# Fitting a nanobody to tail completion protein gp17

The surface this nanobody covers on tail completion protein gp17, from Methanobrevibacter sp., combines a short helical stretch, the acidic loop that follows it, and a second loop carrying glycine, tyrosine and proline.

Target sequence: MVNAKKIYSQLLSNARILEIIPEENIFNSYPSLISQFPCIIFLDENQNDIEYADNKSLATRCSVSIHVFSKKIDGYPTTSEIALVVTEVMNNDFWNCSSNGEVSDPQQDVEHRVLNFNKSILY

Starting nanobody: QVQLVESGGGLVQVGGSLRLSCVVSGSIKGFYLMGWYRQAPGKRREMVADISYDLDATYAGSVKGRFTISRDNAKKTSYLQMNNVKPEDTGVYYCRLLRGRIYWGQGTQVTVSS

Predicted structure:
Amino acid sequence: MVNAKKIYSQLLSNARILEIIPEENIFNSYPSLISQFPCIIFLDENQNDIEYADNKSLATRCSVSIHVFSKKIDGYPTTSEIALVVTEVMNNDFWNCSSNGEVSDPQQDVEHRVLNFNKSILY
Amino acid sequence: QVQLVESGGGLVQVGGSLRLSCVVSGSIKGFYLMGWYRQAPGKRREMVADISYDLDATYAGSVKGRFTISRDNAKKTSYLQMNNVKPEDTGVYYCRLLRGRIYWGQGTQVTVSS
């Protein structure tokens, strides 16, 4: 099971994360209004896939989504730049990035990117 | 408002040394990355060095071994020590600060003469 508290703690203890995303802009649930940029929102999607061999459970597969928001204005880092830093931190805790893509956002000057990570935890 | 003030630019002979300073003025709290970029005439601005709040430094390959970045967090200042300078080091050097937003100094000219 993904531990949102552990992921949050890892992000908040990393200087490169805190330089590119102020700690007050790191969320573990969607706020009612996204108004501070750049920011990230990580969503614990709780894992339900189990890897098997020989009809025995060998591992549980956990997943998390990280939403990255920034502005398409000079003086803001791109979501690609933010994604590189986030991915490095997640990889250091053995998360694998399964997808990374820009998505549309209704706000005109907002850049929005979604990163999906997974991790297998052995029994 | 955060402002960046560079100093220390000027004329230096090939093989010589120069030290650039950048002071952060205004209110800033938390972790911030400081760095130096440079721009030669007709070229794009390029990264020279940066240094994390926890003092981990990264250098462009062209300056590795010759330049040293350091910082004093209590004084909100970064330094770029340029040793064994070459003609290709000529350009305008800009201080850069990252704290969610990106801030630039006005630049200081470094000219390497033979």

Residues are numbered sequentially along each chain, without an antibody numbering scheme. All structures and outcomes here are computed, and none has been confirmed by experiment.

The binder's CDR1 (F31, L33), CDR2 (Y53) and CDR3 (L98, G100) meet the target's helix at A15 and L18 to I20. CDR3 also reaches the target's loops at P22, E24, G75 and Y76. Every substitution is in the binder, and each design is built from and compared with the reference, the best design so far.

## L98A+R99L

The modeled complex suggests that L98A+R99L greatly loosens binding. In the reference, L98 rests against the target's E19 and I20, while R99 lies on P22 and forms a salt bridge with E24. The variant has no reliable placement, plausibly because it gives up both nonpolar bulk and a complementary charge.

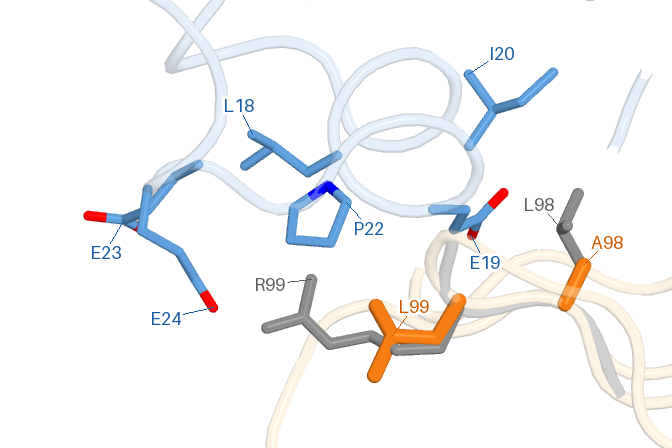
L98A+R99L overlaid on the reference pose near E19, I20, P22 and E24, with old side chains gray, new ones orange and target residues blue. Each close-up shows one of several predicted models, with close polar atoms joined by dashes; some don't hold up in repeat predictions, and the text doesn't count them.

## L33E+I102L

With L33E+I102L, predicted binding falls sharply, and the pose becomes uncertain. L33 sits against the target's E19, where a second glutamate could be repelled. I102 touches the target's G75 and shares a backbone hydrogen bond with it, which leucine could in principle keep.

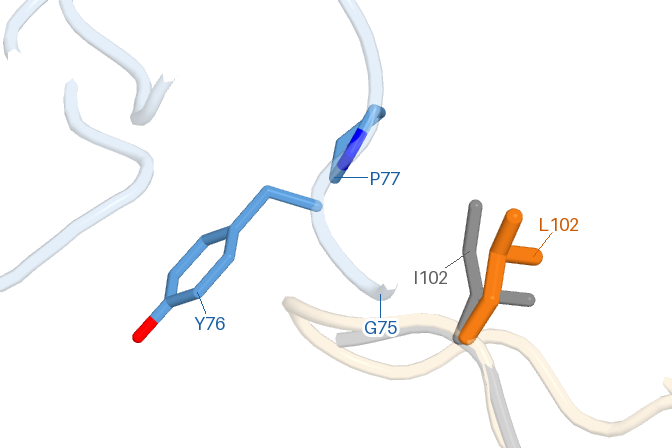
I102L overlaid on the reference pose beside target G75, Y76 and P77.

## Y32M+S52R

Given Y32M+S52R, modeled binding drops steeply. Both original residues only graze the target's E19, so their contacts do little to explain why no dependable complex emerges. Arginine may simply be too long for serine's space.

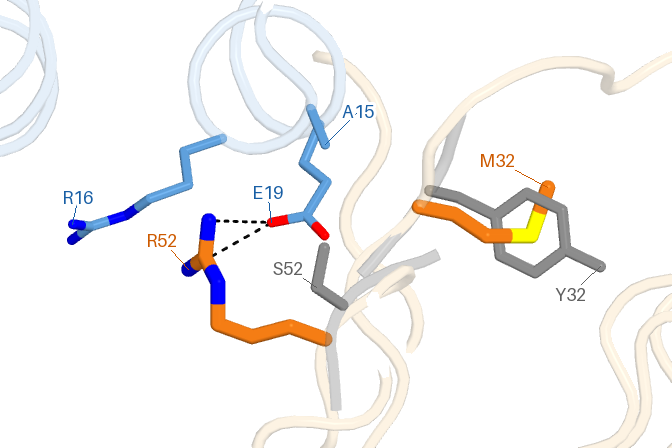
Y32M+S52R near target A15, R16 and E19.

## L33F+S52P

The L33F+S52P variant is predicted to be a much weaker binder, with no settled pose. Beside the target's E19, phenylalanine adds bulk, while proline removes a hydroxyl and constrains the backbone. Either could disturb the fit.

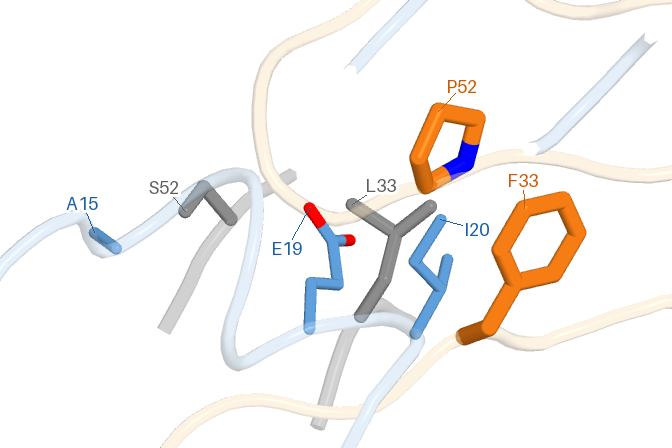
L33F+S52P near target A15, E19 and I20.

## L33M+R101E

Consider L33M+R101E, which is expected to worsen binding considerably. R101 normally hydrogen-bonds to the target's G75 backbone and leans on Y76. Glutamate cannot donate that bond and brings negative charge toward an acidic surface. The variant's position is unresolved, leaving methionine's effect unclear.

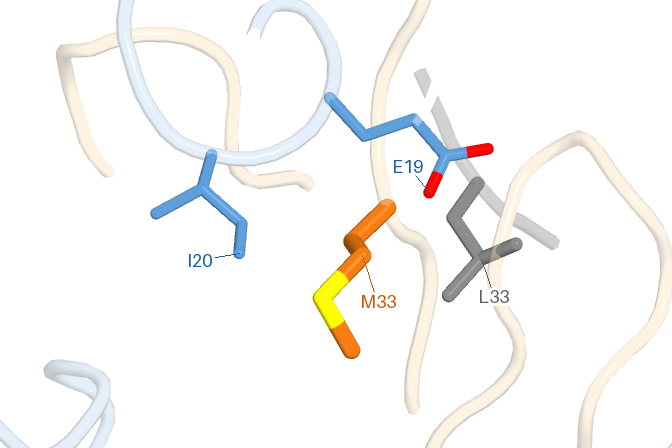
L33M beside target E19 and I20.

## F31R+R101G

F31R+R101G is computed to be strongly affinity-reducing and yields no trustworthy pose. F31 covers the target's A15 and L18, a nonpolar patch that probably suits arginine poorly. Glycine also removes the side chain that meets the target's G75 and Y76.

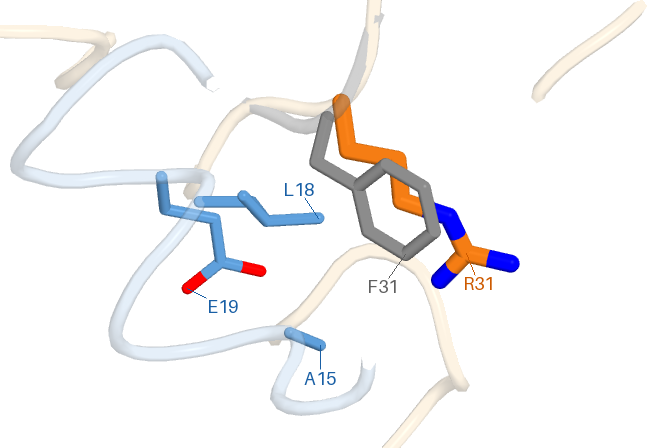
F31R overlaid on the reference pose near target A15, L18 and E19.

## Y53K+L98V

Modeling suggests that Y53K+L98V loosens binding substantially, leaving the docking uncertain. Y53 bonds to the target's E19 through its backbone, which lysine retains, so that contact offers no clear explanation. Valine may be too short to match L98's reach to E19 and I20.

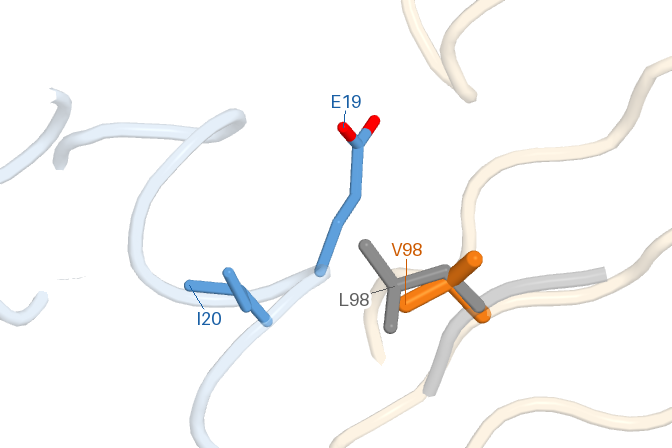
L98V beside target E19 and I20.

## F31R+L98W

With F31R+L98W, predicted binding is far down, and the model cannot place the binder reliably. Arginine again replaces the ring over the target's A15 and L18. Tryptophan is hydrophobic, but may be too broad for leucine's seat on E19 and I20.

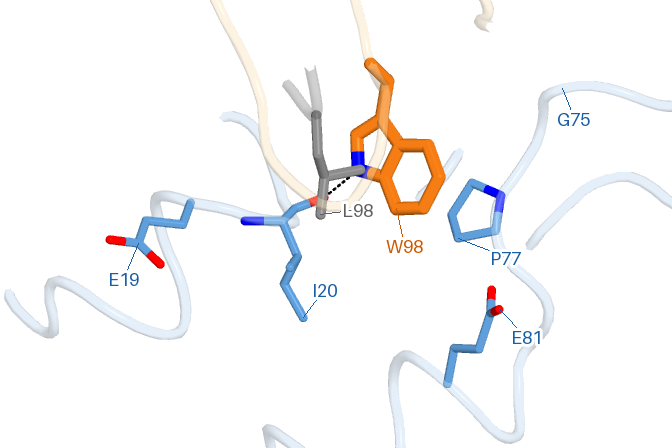
L98W among target E19, I20, G75, P77 and E81.

## S52F+G100N

Given S52F+G100N, computed binding drops heavily and no clear pose remains. G100 shares a backbone hydrogen bond with the target's E19, a close approach that may leave no room for a side chain. Phenylalanine at 52 could crowd the same glutamate.

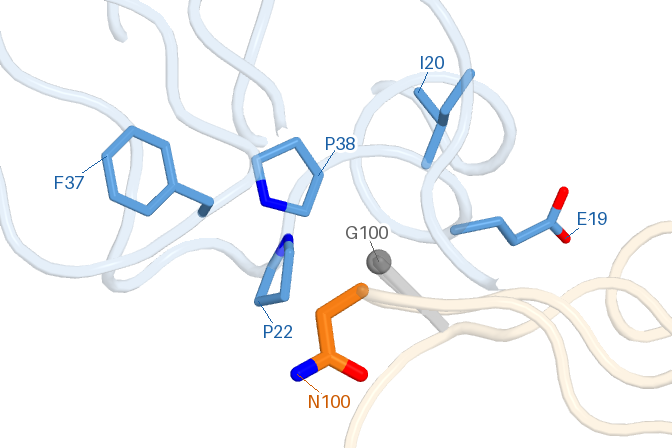
G100N overlaid on the reference pose near target E19, I20, P22 and P38.

## L33Y+T58D

The L33Y+T58D variant is modeled as a far weaker binder, without a dependable pose. T58 has no lasting contact to lose. Crowding of the target's E19 by tyrosine is a plausible cause, although the added negative charge could contribute.

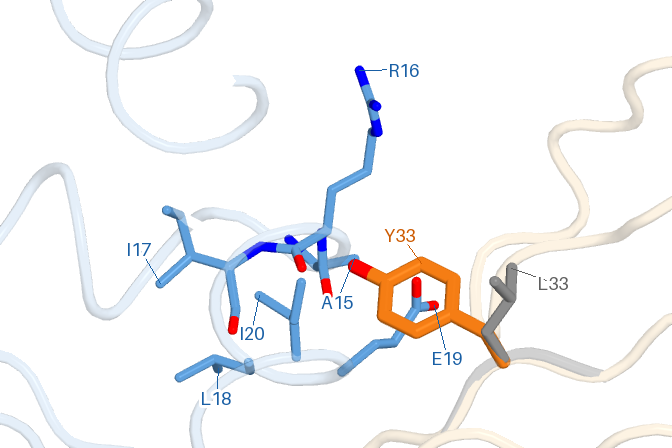
L33Y overlaid on the reference pose beside target A15 through I20.

## L98N+R99W

L98N+R99W is expected to worsen binding markedly, and its placement is uncertain. Asparagine puts a polar group where leucine meets the target's I20. Tryptophan might cover P22, but cannot replace the salt bridge to E24.

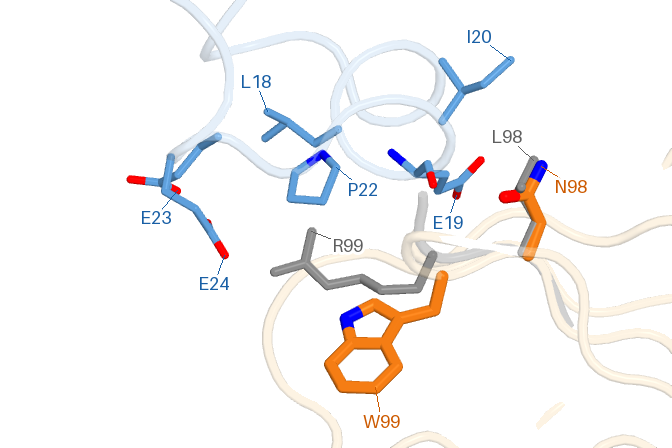
L98N+R99W overlaid on the reference pose near target E19, I20, P22 and E24.

## G100I+R101S

The prediction classes G100I+R101S as severely affinity-reducing, with no convincing complex. Branched isoleucine may obstruct the backbone's approach to the target's E19, and serine is probably too short to reach G75 and Y76 as arginine does.

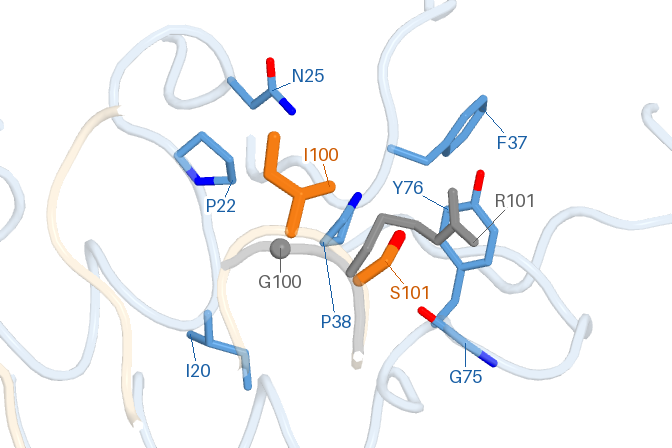
G100I+R101S overlaid on the reference pose near target I20, P22, G75 and Y76.

## L33A+D56S

The modeled complex suggests that L33A+D56S tightens binding. Alanine still contacts the target's E19, and S56 brushes R16, whereas D56 had no persistent contact. A smaller residue at 33 may let E19 settle in, which would fit the losses with larger ones there. Shedding a negative charge may help too, and neither substitution is tested alone. This design becomes the reference.

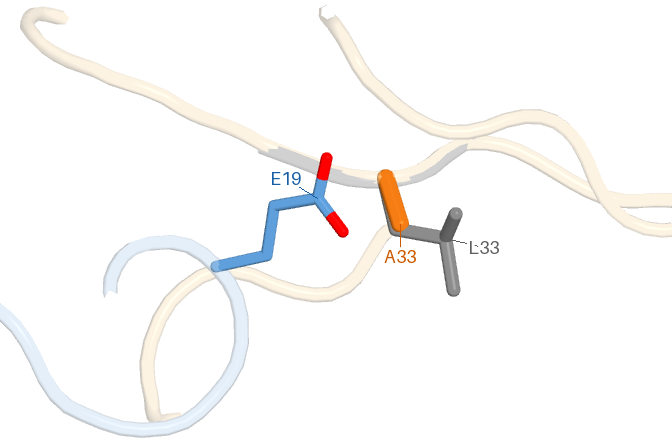
L33A beside target E19.

## Y32R+D54E

With Y32R+D54E, predicted binding is well below the new reference, and the pose is unresolved. Y32 only skims the target's E19, while D54 rests on A15. A longer glutamate may fit poorly there, but both designs that replace Y32 lose ground, so tyrosine could be supporting its own loop.

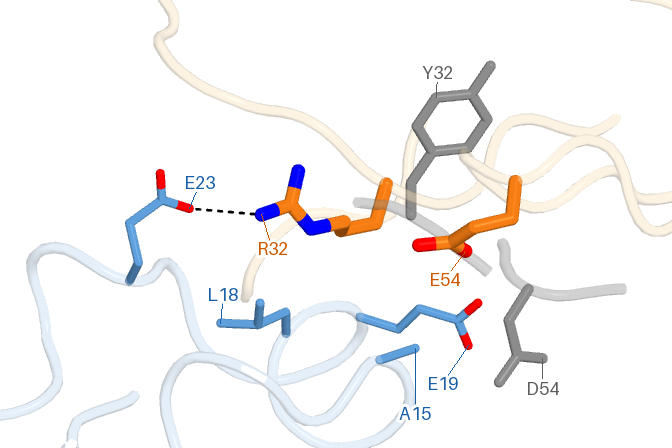
Y32R+D54E near target A15, L18, E19 and E23.

## G100R+I102L

Given G100R+I102L, modeled binding falls a long way, with no reliable pose. The original residues make backbone hydrogen bonds to the target's E19 and G75. Despite its complementary charge, arginine may overfill glycine's space, though I102L could also be responsible.

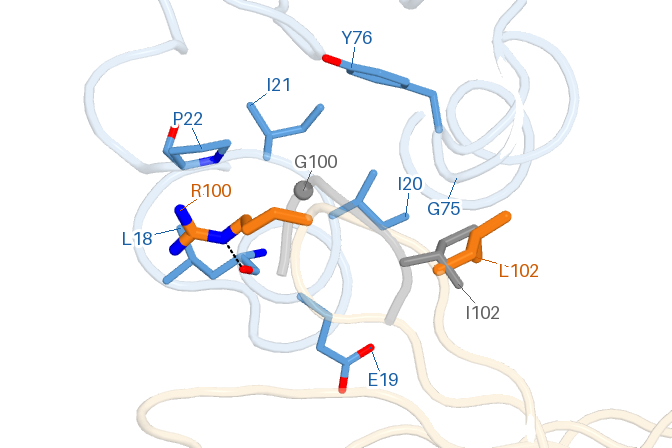
G100R+I102L near target E19, I20, P22, G75 and Y76.

## R99I+R101M

The R99I+R101M variant is predicted to bind much more weakly. R99 lies on the target's P22 and, in this reference, forms salt bridges with both E23 and E24, whereas isoleucine merely grazes E19. Methionine contacts G75 and Y76 but loses the hydrogen bond to G75.

Elsewhere, the binder's F31 gains contact with E19 and its R96 pairs with the target's E81. These gains apparently cannot make up for the two arginines.

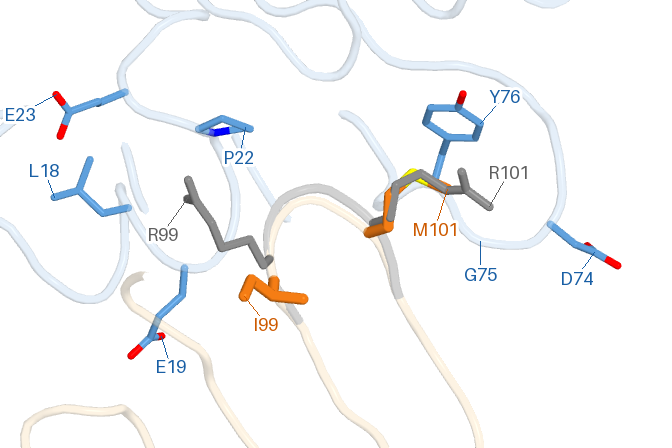
R99I+R101M near target E19, P22, E23, G75 and Y76.

## F31P+I102F

Consider F31P+I102F, which is expected to improve binding. Proline keeps contact with the target's L18 but gives up A15. F102 preserves the backbone bond and contact with G75 and extends across Y76 and P77, rings that suit an aromatic partner. That broader coverage may outweigh the loss of R101's hydrogen bond to G75, although proline could also help by stiffening CDR1. Both substitutions enter the reference.

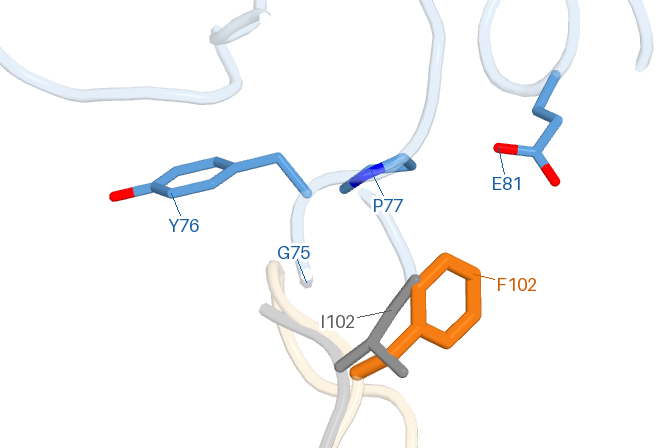
I102F beside target G75, Y76, P77 and E81.

## L98N+R101S

L98N+R101S is computed to be strongly affinity-reducing, with no credible pose. It removes leucine from the target's E19 and I20, and arginine from Y76. Shorter polar side chains probably cover these surfaces poorly, and the reference stands.

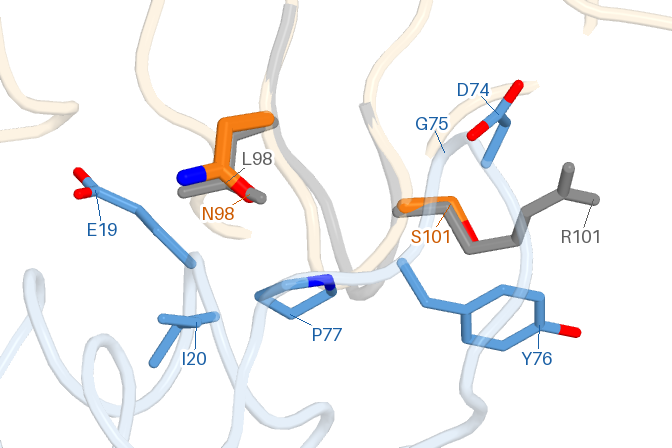
L98N+R101S overlaid on the reference pose near target E19, I20, G75 and Y76.

## The design with F31P+L33A+D56S+I102F

The best design carries F31P+L33A+D56S+I102F. Its interface is modeled with confidence, and its predicted binding is far better than the starting nanobody's.

Final sequence: QVQLVESGGGLVQVGGSLRLSCVVSGSIKGPYAMGWYRQAPGKRREMVADISYDLSATYAGSVKGRFTISRDNAKKTSYLQMNNVKPEDTGVYYCRLLRGRFYWGQGTQVTVSS

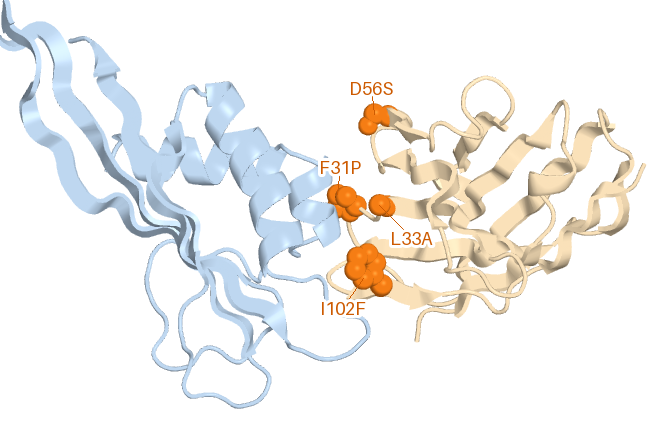
The whole final complex, with the target pale blue, the binder pale orange and side chains that differ from the start as orange spheres.

## What this target wants

The predictions favor a close fit around the target's E19. In the final model, the binder's S52 and the backbones of Y53 and G100 hydrogen-bond to it, while A33 and L98 sit against it. That argues for small residues at 33 and 52, glycine at 100, and leucine at 98, which also covers I20. Compact, nonpolar P31 suits the neighboring L18.

Along the target's loops, the models favor arginine at binder position 99, where it lies on P22, pairs with E23 and bonds to L18's backbone. They also favor arginine at 101 against Y76, and phenylalanine at 102 across G75, Y76 and P77.

Predicted binding suffers in designs that add bulk at 33, 52 or 100, replace Y32, L98 or either of those arginines, or introduce acidic residues. Because every substitution comes paired with another, these preferences remain inferences about the individual positions.